Interviewer: An arginine on the target, a Dabb family protein from Dadabacteria bacterium, meets both hydrophobic and acidic side chains of a 68-residue minibinder.

The target sequence is: MIKRMVMWKLKDLHEGMSKDELIAKFEQELEGLKSAVPEIKTMELGKSFSELPVTYDVALYSEFDSKEDYEVFLKHPKHLEVGKFIRQIRTDVALVEYET

The starting binder is: MRERVVRYLVEKRYEELVEWVGEQFERMNKEQGEDFHIMVVQLFDHYKAPMEFMDRIDDIFFKRFINQ

Modelled complex:
Amino acid sequence: MIKRMVMWKLKDLHEGMSKDELIAKFEQELEGLKSAVPEIKTMELGKSFSELPVTYDVALYSEFDSKEDYEVFLKHPKHLEVGKFIRQIRTDVALVEYET
Amino acid sequence: MRERVVRYLVEKRYEELVEWVGEQFERMNKEQGEDFHIMVVQLFDHYKAPMEFMDRIDDIFFKRFINQ
């Protein structure tokens, strides 16, 4: 099982959208991605409720059956489009990928 | 190729990087282009390079290999 955890800090404002609006839009994009890529077994976006200064704004947890399925996801056009979107709105990113 | 991308990013020669990456895409098949694109994205993230240049690289990549 391939597992991936990504967290982002987001801009306070982008093209007239607040951070909360950006999170809502990102959530919509991820729903479309999940629907388009059957190789994604689990995909869960979480908004941080913490007020601690060390925290990021959102986290994504995802699962794939194999490294082959993960590679299909990485190269999928829909993932590439969502990737372009998140790169425009984030100010920081952290990532871990692991196998269990 | 990784070393050359890193050098452009360290020296902040972003316009030249966009042009050079575009030239490499023209010499690649789809699989090579996809692997190279992933590497470029990761290096932009690592060096915190301005995303306006990554947007331009993305547009070239999509036109060449995705939006046929």

What surrounds that arginine?

Designer: Target Arg87 lies on a largely helical surface with basic Lys75, Lys84 and Arg90 and hydrophobic Leu80. The binder faces it with helices 3 and 4. All structures and outcomes here are computed, not measured.

Interviewer: What happens with binder aspartate 35 to glutamine plus aspartate 58 to tyrosine?

Designer: Predicted affinity decreases. In the starting design, Asp35 on helix 3 forms a salt bridge with target Lys75, though close to the like charge of Glu71. Asp58 on helix 4 rests against target Lys84 and pairs with Arg87. The mutant cannot be placed reliably; lost charge pairing is a plausible cause, but neither replacement can be singled out.

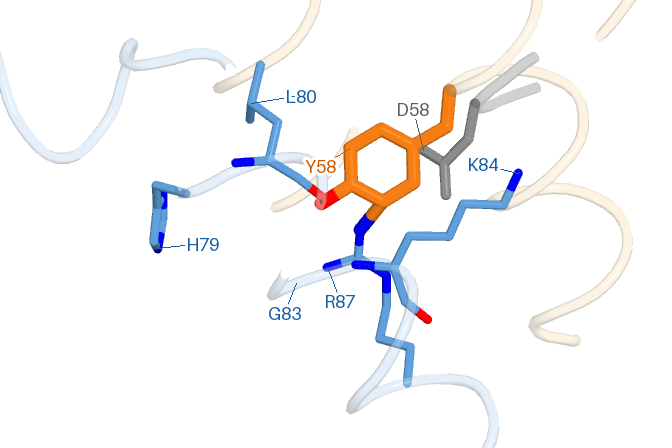
Aspartate 58 to tyrosine, with the old side chain gray, the new one orange, and target residues including Lys84 and Arg87 blue. Throughout, dashed lines are the polar contacts of just the one model drawn; the text goes by what most predictions agree on, which may be fewer bonds.

Interviewer: And phenylalanine 62 to leucine?

Designer: It ranks lower than the start, which remains the incumbent. Phe62 on helix 4 lies against target Leu80 and Glu81. Leucine may fit that patch less well, but the mutant has no dependable pose to confirm it.

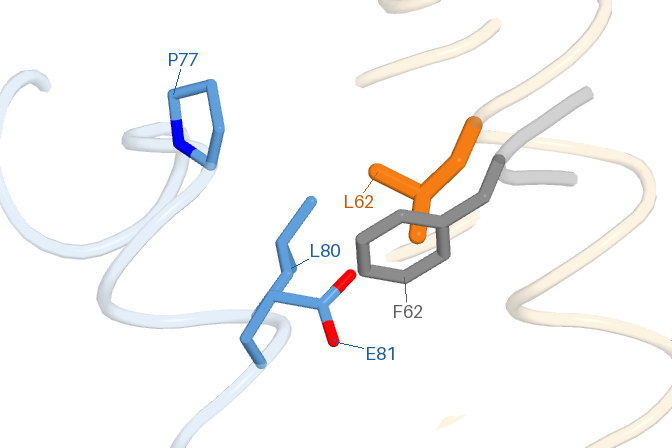
Phenylalanine 62 to leucine, beside target Pro77, Leu80 and Glu81.

Interviewer: How about phenylalanine 61 to valine with phenylalanine 62 to methionine?

Designer: The ranking hardly moves, so both phenylalanines stay. Phe61 sits against target Leu80, which valine only grazes, and Met62 keeps the contact with target Glu81 but not Leu80. The contacts don't explain why this thinner packing is tolerated.

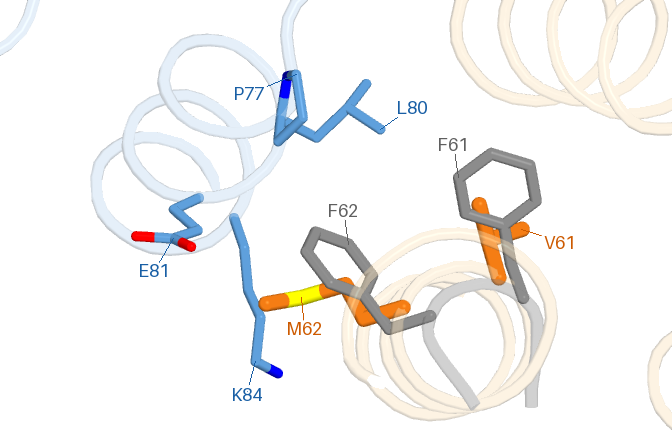
Phenylalanine 61 to valine and phenylalanine 62 to methionine, near target Leu80, Glu81 and Lys84.

Interviewer: What does aspartate 55 to glutamine do?

Designer: Predicted affinity increases, and this mutant becomes the incumbent. Asp55 on helix 4 hydrogen-bonds to target Gln88. Gln55 instead packs against Gln88 and hydrogen-bonds to the backbone of Arg87. A neutral polar side chain seems to settle better here.

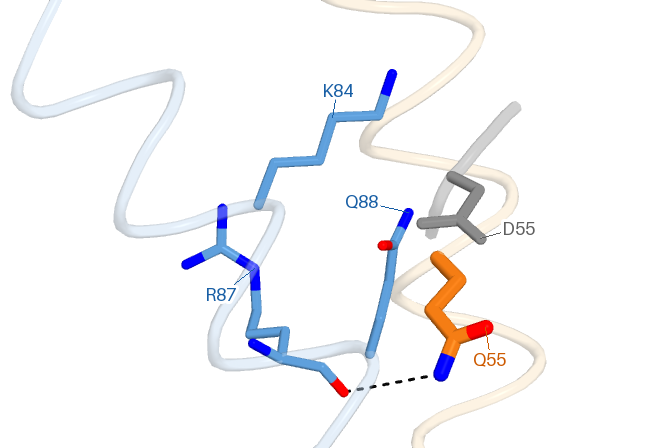
Aspartate 55 to glutamine, with target Lys84, Arg87 and Gln88.

Interviewer: And glutamate 31 to tyrosine?

Designer: It is computed to be neutral and is not kept. Either side chain on helix 3 merely brushes target Lys75, suggesting a peripheral position.

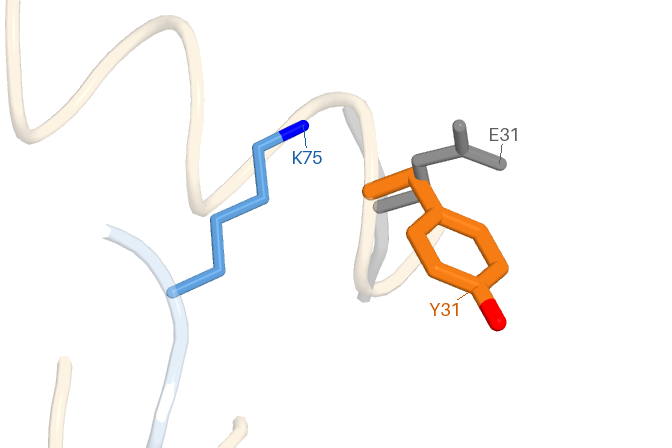
Glutamate 31 to tyrosine, beside target Lys75.

Interviewer: What about valine 41 to aspartate with methionine 51 to tryptophan?

Designer: That pair is expected to reduce affinity sharply. Val41 on helix 3 and Met51 on helix 4 both lean on target Arg87, and the mutant has no trustworthy pose. A charge at 41 or a bulky ring at 51 could disturb that packing, but their effects aren't separated.

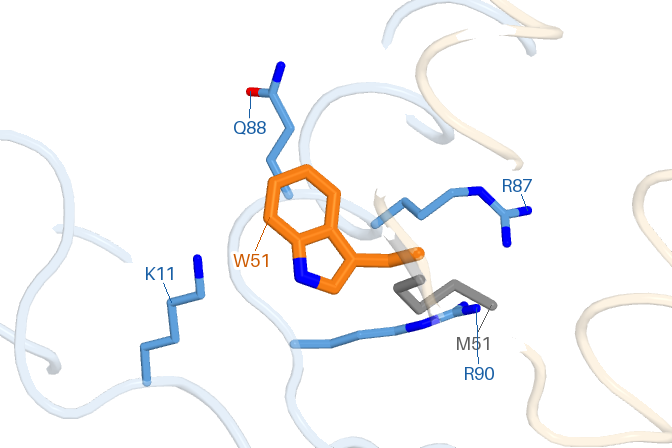
Methionine 51 to tryptophan, near target Arg87, Gln88 and Arg90.

Interviewer: How do histidine 46 to glutamine and glutamine 55 to histidine fare together?

Designer: They outperform the incumbent in silico, and both carry forward. Position 46 on helix 3 has no stable target contact before or after. His55, like glutamine, touches target Gln88 and hydrogen-bonds to the Arg87 backbone. These unchanged contacts neither explain the gain nor assign it to one replacement.

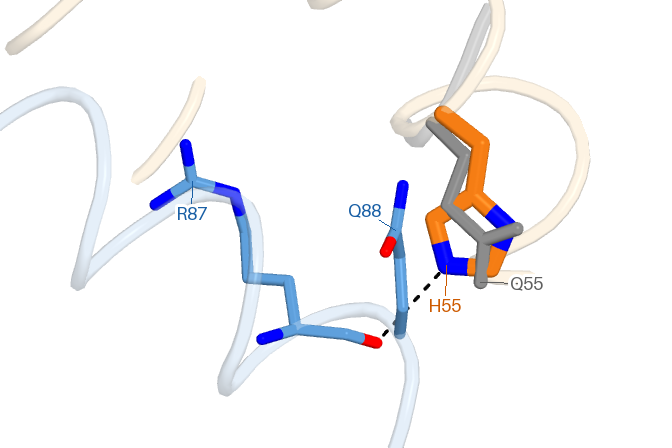
Glutamine 55 to histidine, with target Arg87 and Gln88.

Interviewer: And glutamate 34 to isoleucine?

Designer: Predicted affinity increases greatly, giving a new incumbent. Glu34 on helix 3 only skims target Lys75 in the preceding design, whereas Ile34 packs against both Lys75 and Leu80. Lysine has a long hydrocarbon stem beneath its charge, which probably joins the leucine in a nonpolar patch suited to isoleucine.

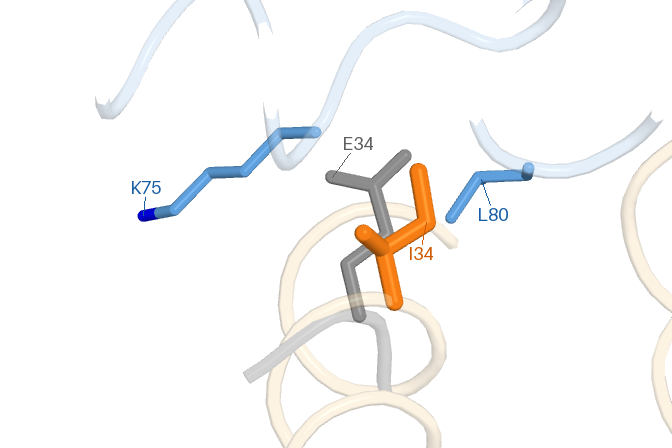
Glutamate 34 to isoleucine, beside target Lys75 and Leu80.

Interviewer: What does aspartate 58 to tyrosine do by itself?

Designer: It is computed to be strongly unfavorable, with no reliable binding pose. Asp58 touches target Lys84 and forms a salt bridge with Arg87. Tyrosine removes the charge and adds a large ring, likely a poor match for these basic neighbors.

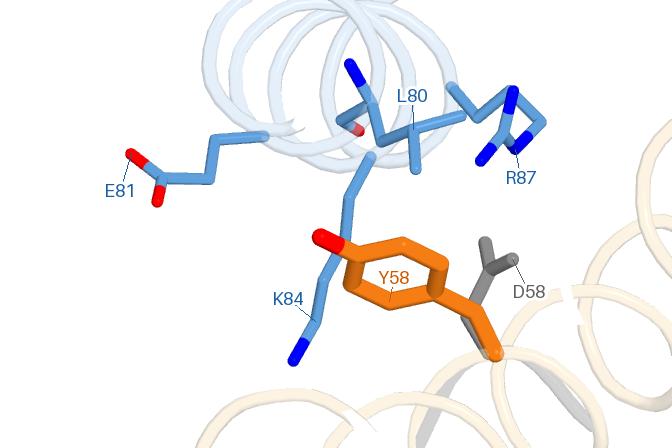
Aspartate 58 to tyrosine, laid onto the earlier design's pose near target Lys84 and Arg87.

Interviewer: How about histidine 37 to lysine plus aspartate 45 to tryptophan?

Designer: This mutant ranks far lower. On the incumbent's helix 3, His37 lightly touches target Leu80 and Arg87, while Asp45 pairs with Arg90 in a target loop. The mutant's placement is uncertain, but adding positive charge and removing an acid could both hurt against a basic surface.

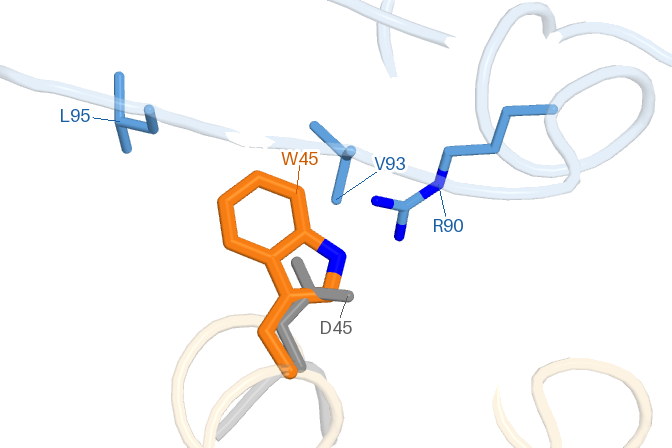
Aspartate 45 to tryptophan, overlaid on the earlier design's pose with target Arg90, Val93 and Leu95.

Interviewer: And methionine 51 to aspartate with isoleucine 66 to histidine?

Designer: Predicted affinity is essentially unchanged, so the incumbent stays. Its Met51 only grazes target Arg87 and Arg90, as its Ile66 on helix 4 does Leu80 and Glu81. In the mutant, Asp51 forms a salt bridge with target Arg90, His66 meets Pro77, and binder His55 gains packing against Arg87. Added contacts evidently need not raise the ranking.

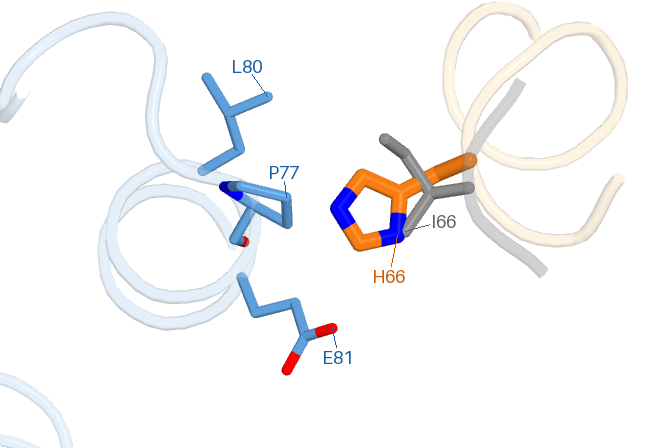
Isoleucine 66 to histidine, near target Pro77, Leu80 and Glu81.

Interviewer: What happens with aspartate 45 to alanine?

Designer: It underperforms in silico. The salt bridge to target Arg90 disappears, alanine finds no lasting contact, and binder His55 loses its hydrogen bond to the Arg87 backbone. Since alanine adds no bulk, the acid itself appears to matter.

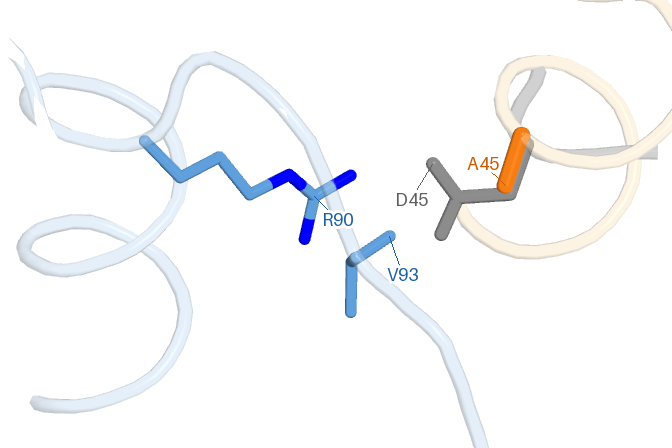
Aspartate 45 to alanine, with target Arg90 and Val93.

Interviewer: And isoleucine 34 to valine?

Designer: The two rank about level, and Ile34 stays. Valine still reaches target Lys75 and Leu80, so a smaller branched hydrophobic side chain seems sufficient.

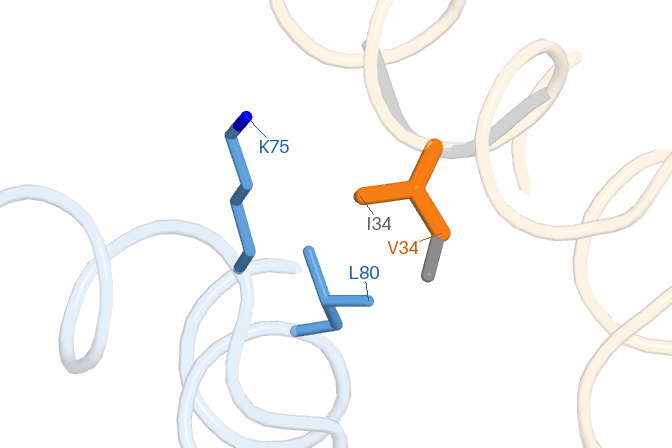
Isoleucine 34 to valine, beside target Lys75 and Leu80.

Interviewer: What about aspartate 58 to glutamate?

Designer: Little change in affinity is expected, and Asp58 is retained. Glutamate preserves the packing against target Lys84 and the salt bridge with Arg87, while binder His55 trades its backbone hydrogen bond for packing against Arg87. Charge apparently matters more than exact length at 58.

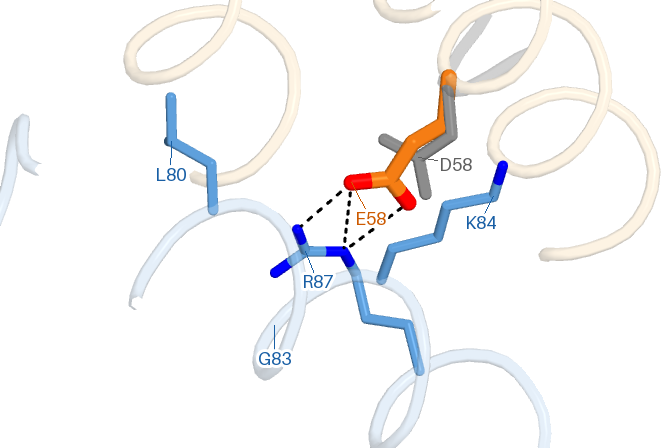
Aspartate 58 to glutamate, near target Leu80, Lys84 and Arg87.

Interviewer: How does histidine 55 to asparagine fare?

Designer: It roughly ties in silico, leaving His55 in place. Asparagine keeps the packing against target Gln88 without the hydrogen bond to the Arg87 backbone, which suggests that bond is dispensable.

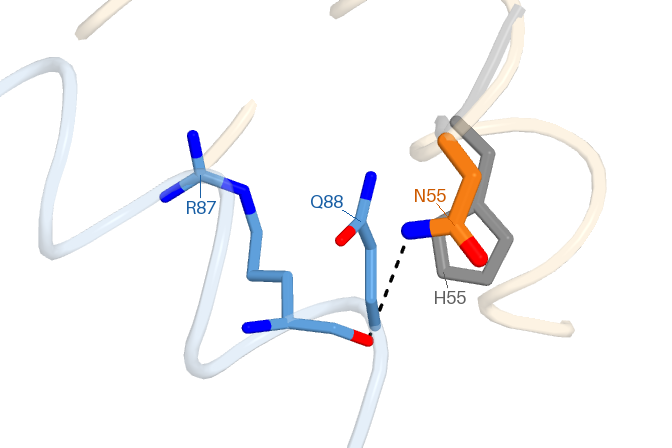
Histidine 55 to asparagine, with target Arg87 and Gln88.

Interviewer: And valine 41 to leucine with isoleucine 66 to lysine?

Designer: Predicted affinity decreases steeply. Leu41 touches target Arg87 as valine does, and Lys66 loses only isoleucine's faint contact with target Leu80 and Glu81. The contacts don't account for so large a drop, and either replacement could be responsible.

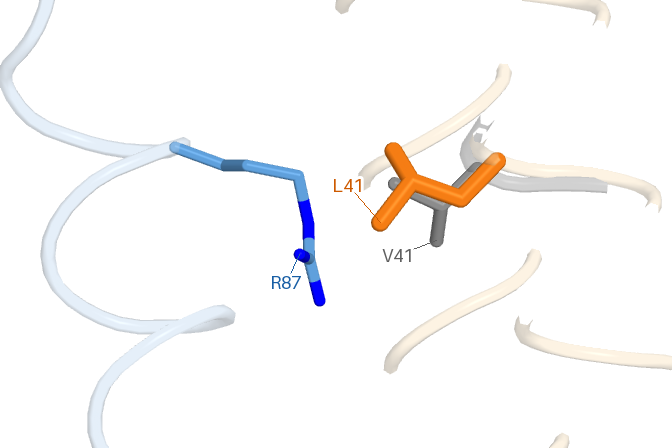
Valine 41 to leucine, beside target Arg87.

Interviewer: Which design comes out best overall?

Designer: The incumbent, which carries glutamate 34 to isoleucine, histidine 46 to glutamine and aspartate 55 to histidine. It ranks far higher than the start, and its interface is predicted with confidence.

Its sequence is: MRERVVRYLVEKRYEELVEWVGEQFERMNKEQGIDFHIMVVQLFDQYKAPMEFMHRIDDIFFKRFINQ

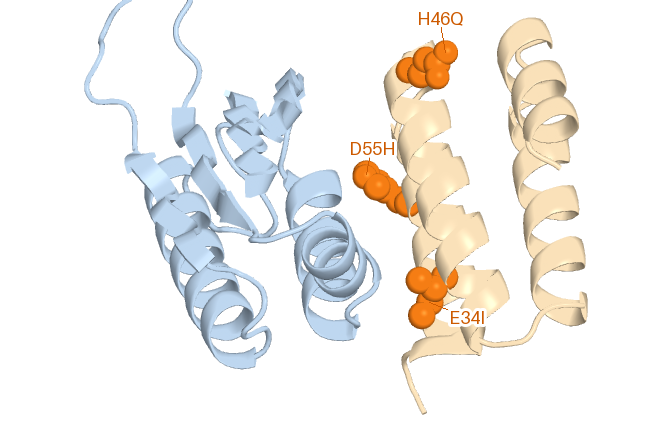
The whole final complex, with the target pale blue, the binder pale orange and side chains that differ from the start as orange spheres.

Interviewer: So what does this target want from a binder?

Designer: The predictions favor acids facing its basic residues, with hydrophobic packing around Leu80. On the binder, that means aspartate at 45 for target Arg90 and either acid at 58 for Arg87. Position 34 prefers isoleucine or valine against target Lys75 and Leu80, and position 55 a neutral polar side chain against Gln88.

The modelled interface also uses binder Asp35 and Ile38 at target Lys75, Asp59 at Lys84, Val41 at Arg87, and Phe61 and Phe62 at Leu80, though most of these are not tested individually.

The predictions disfavor tyrosine at 58, alanine at 45 and leucine at 62. They also suggest caution with replacing Val41 or adding lysines near this basic surface, although that evidence comes only from paired replacements.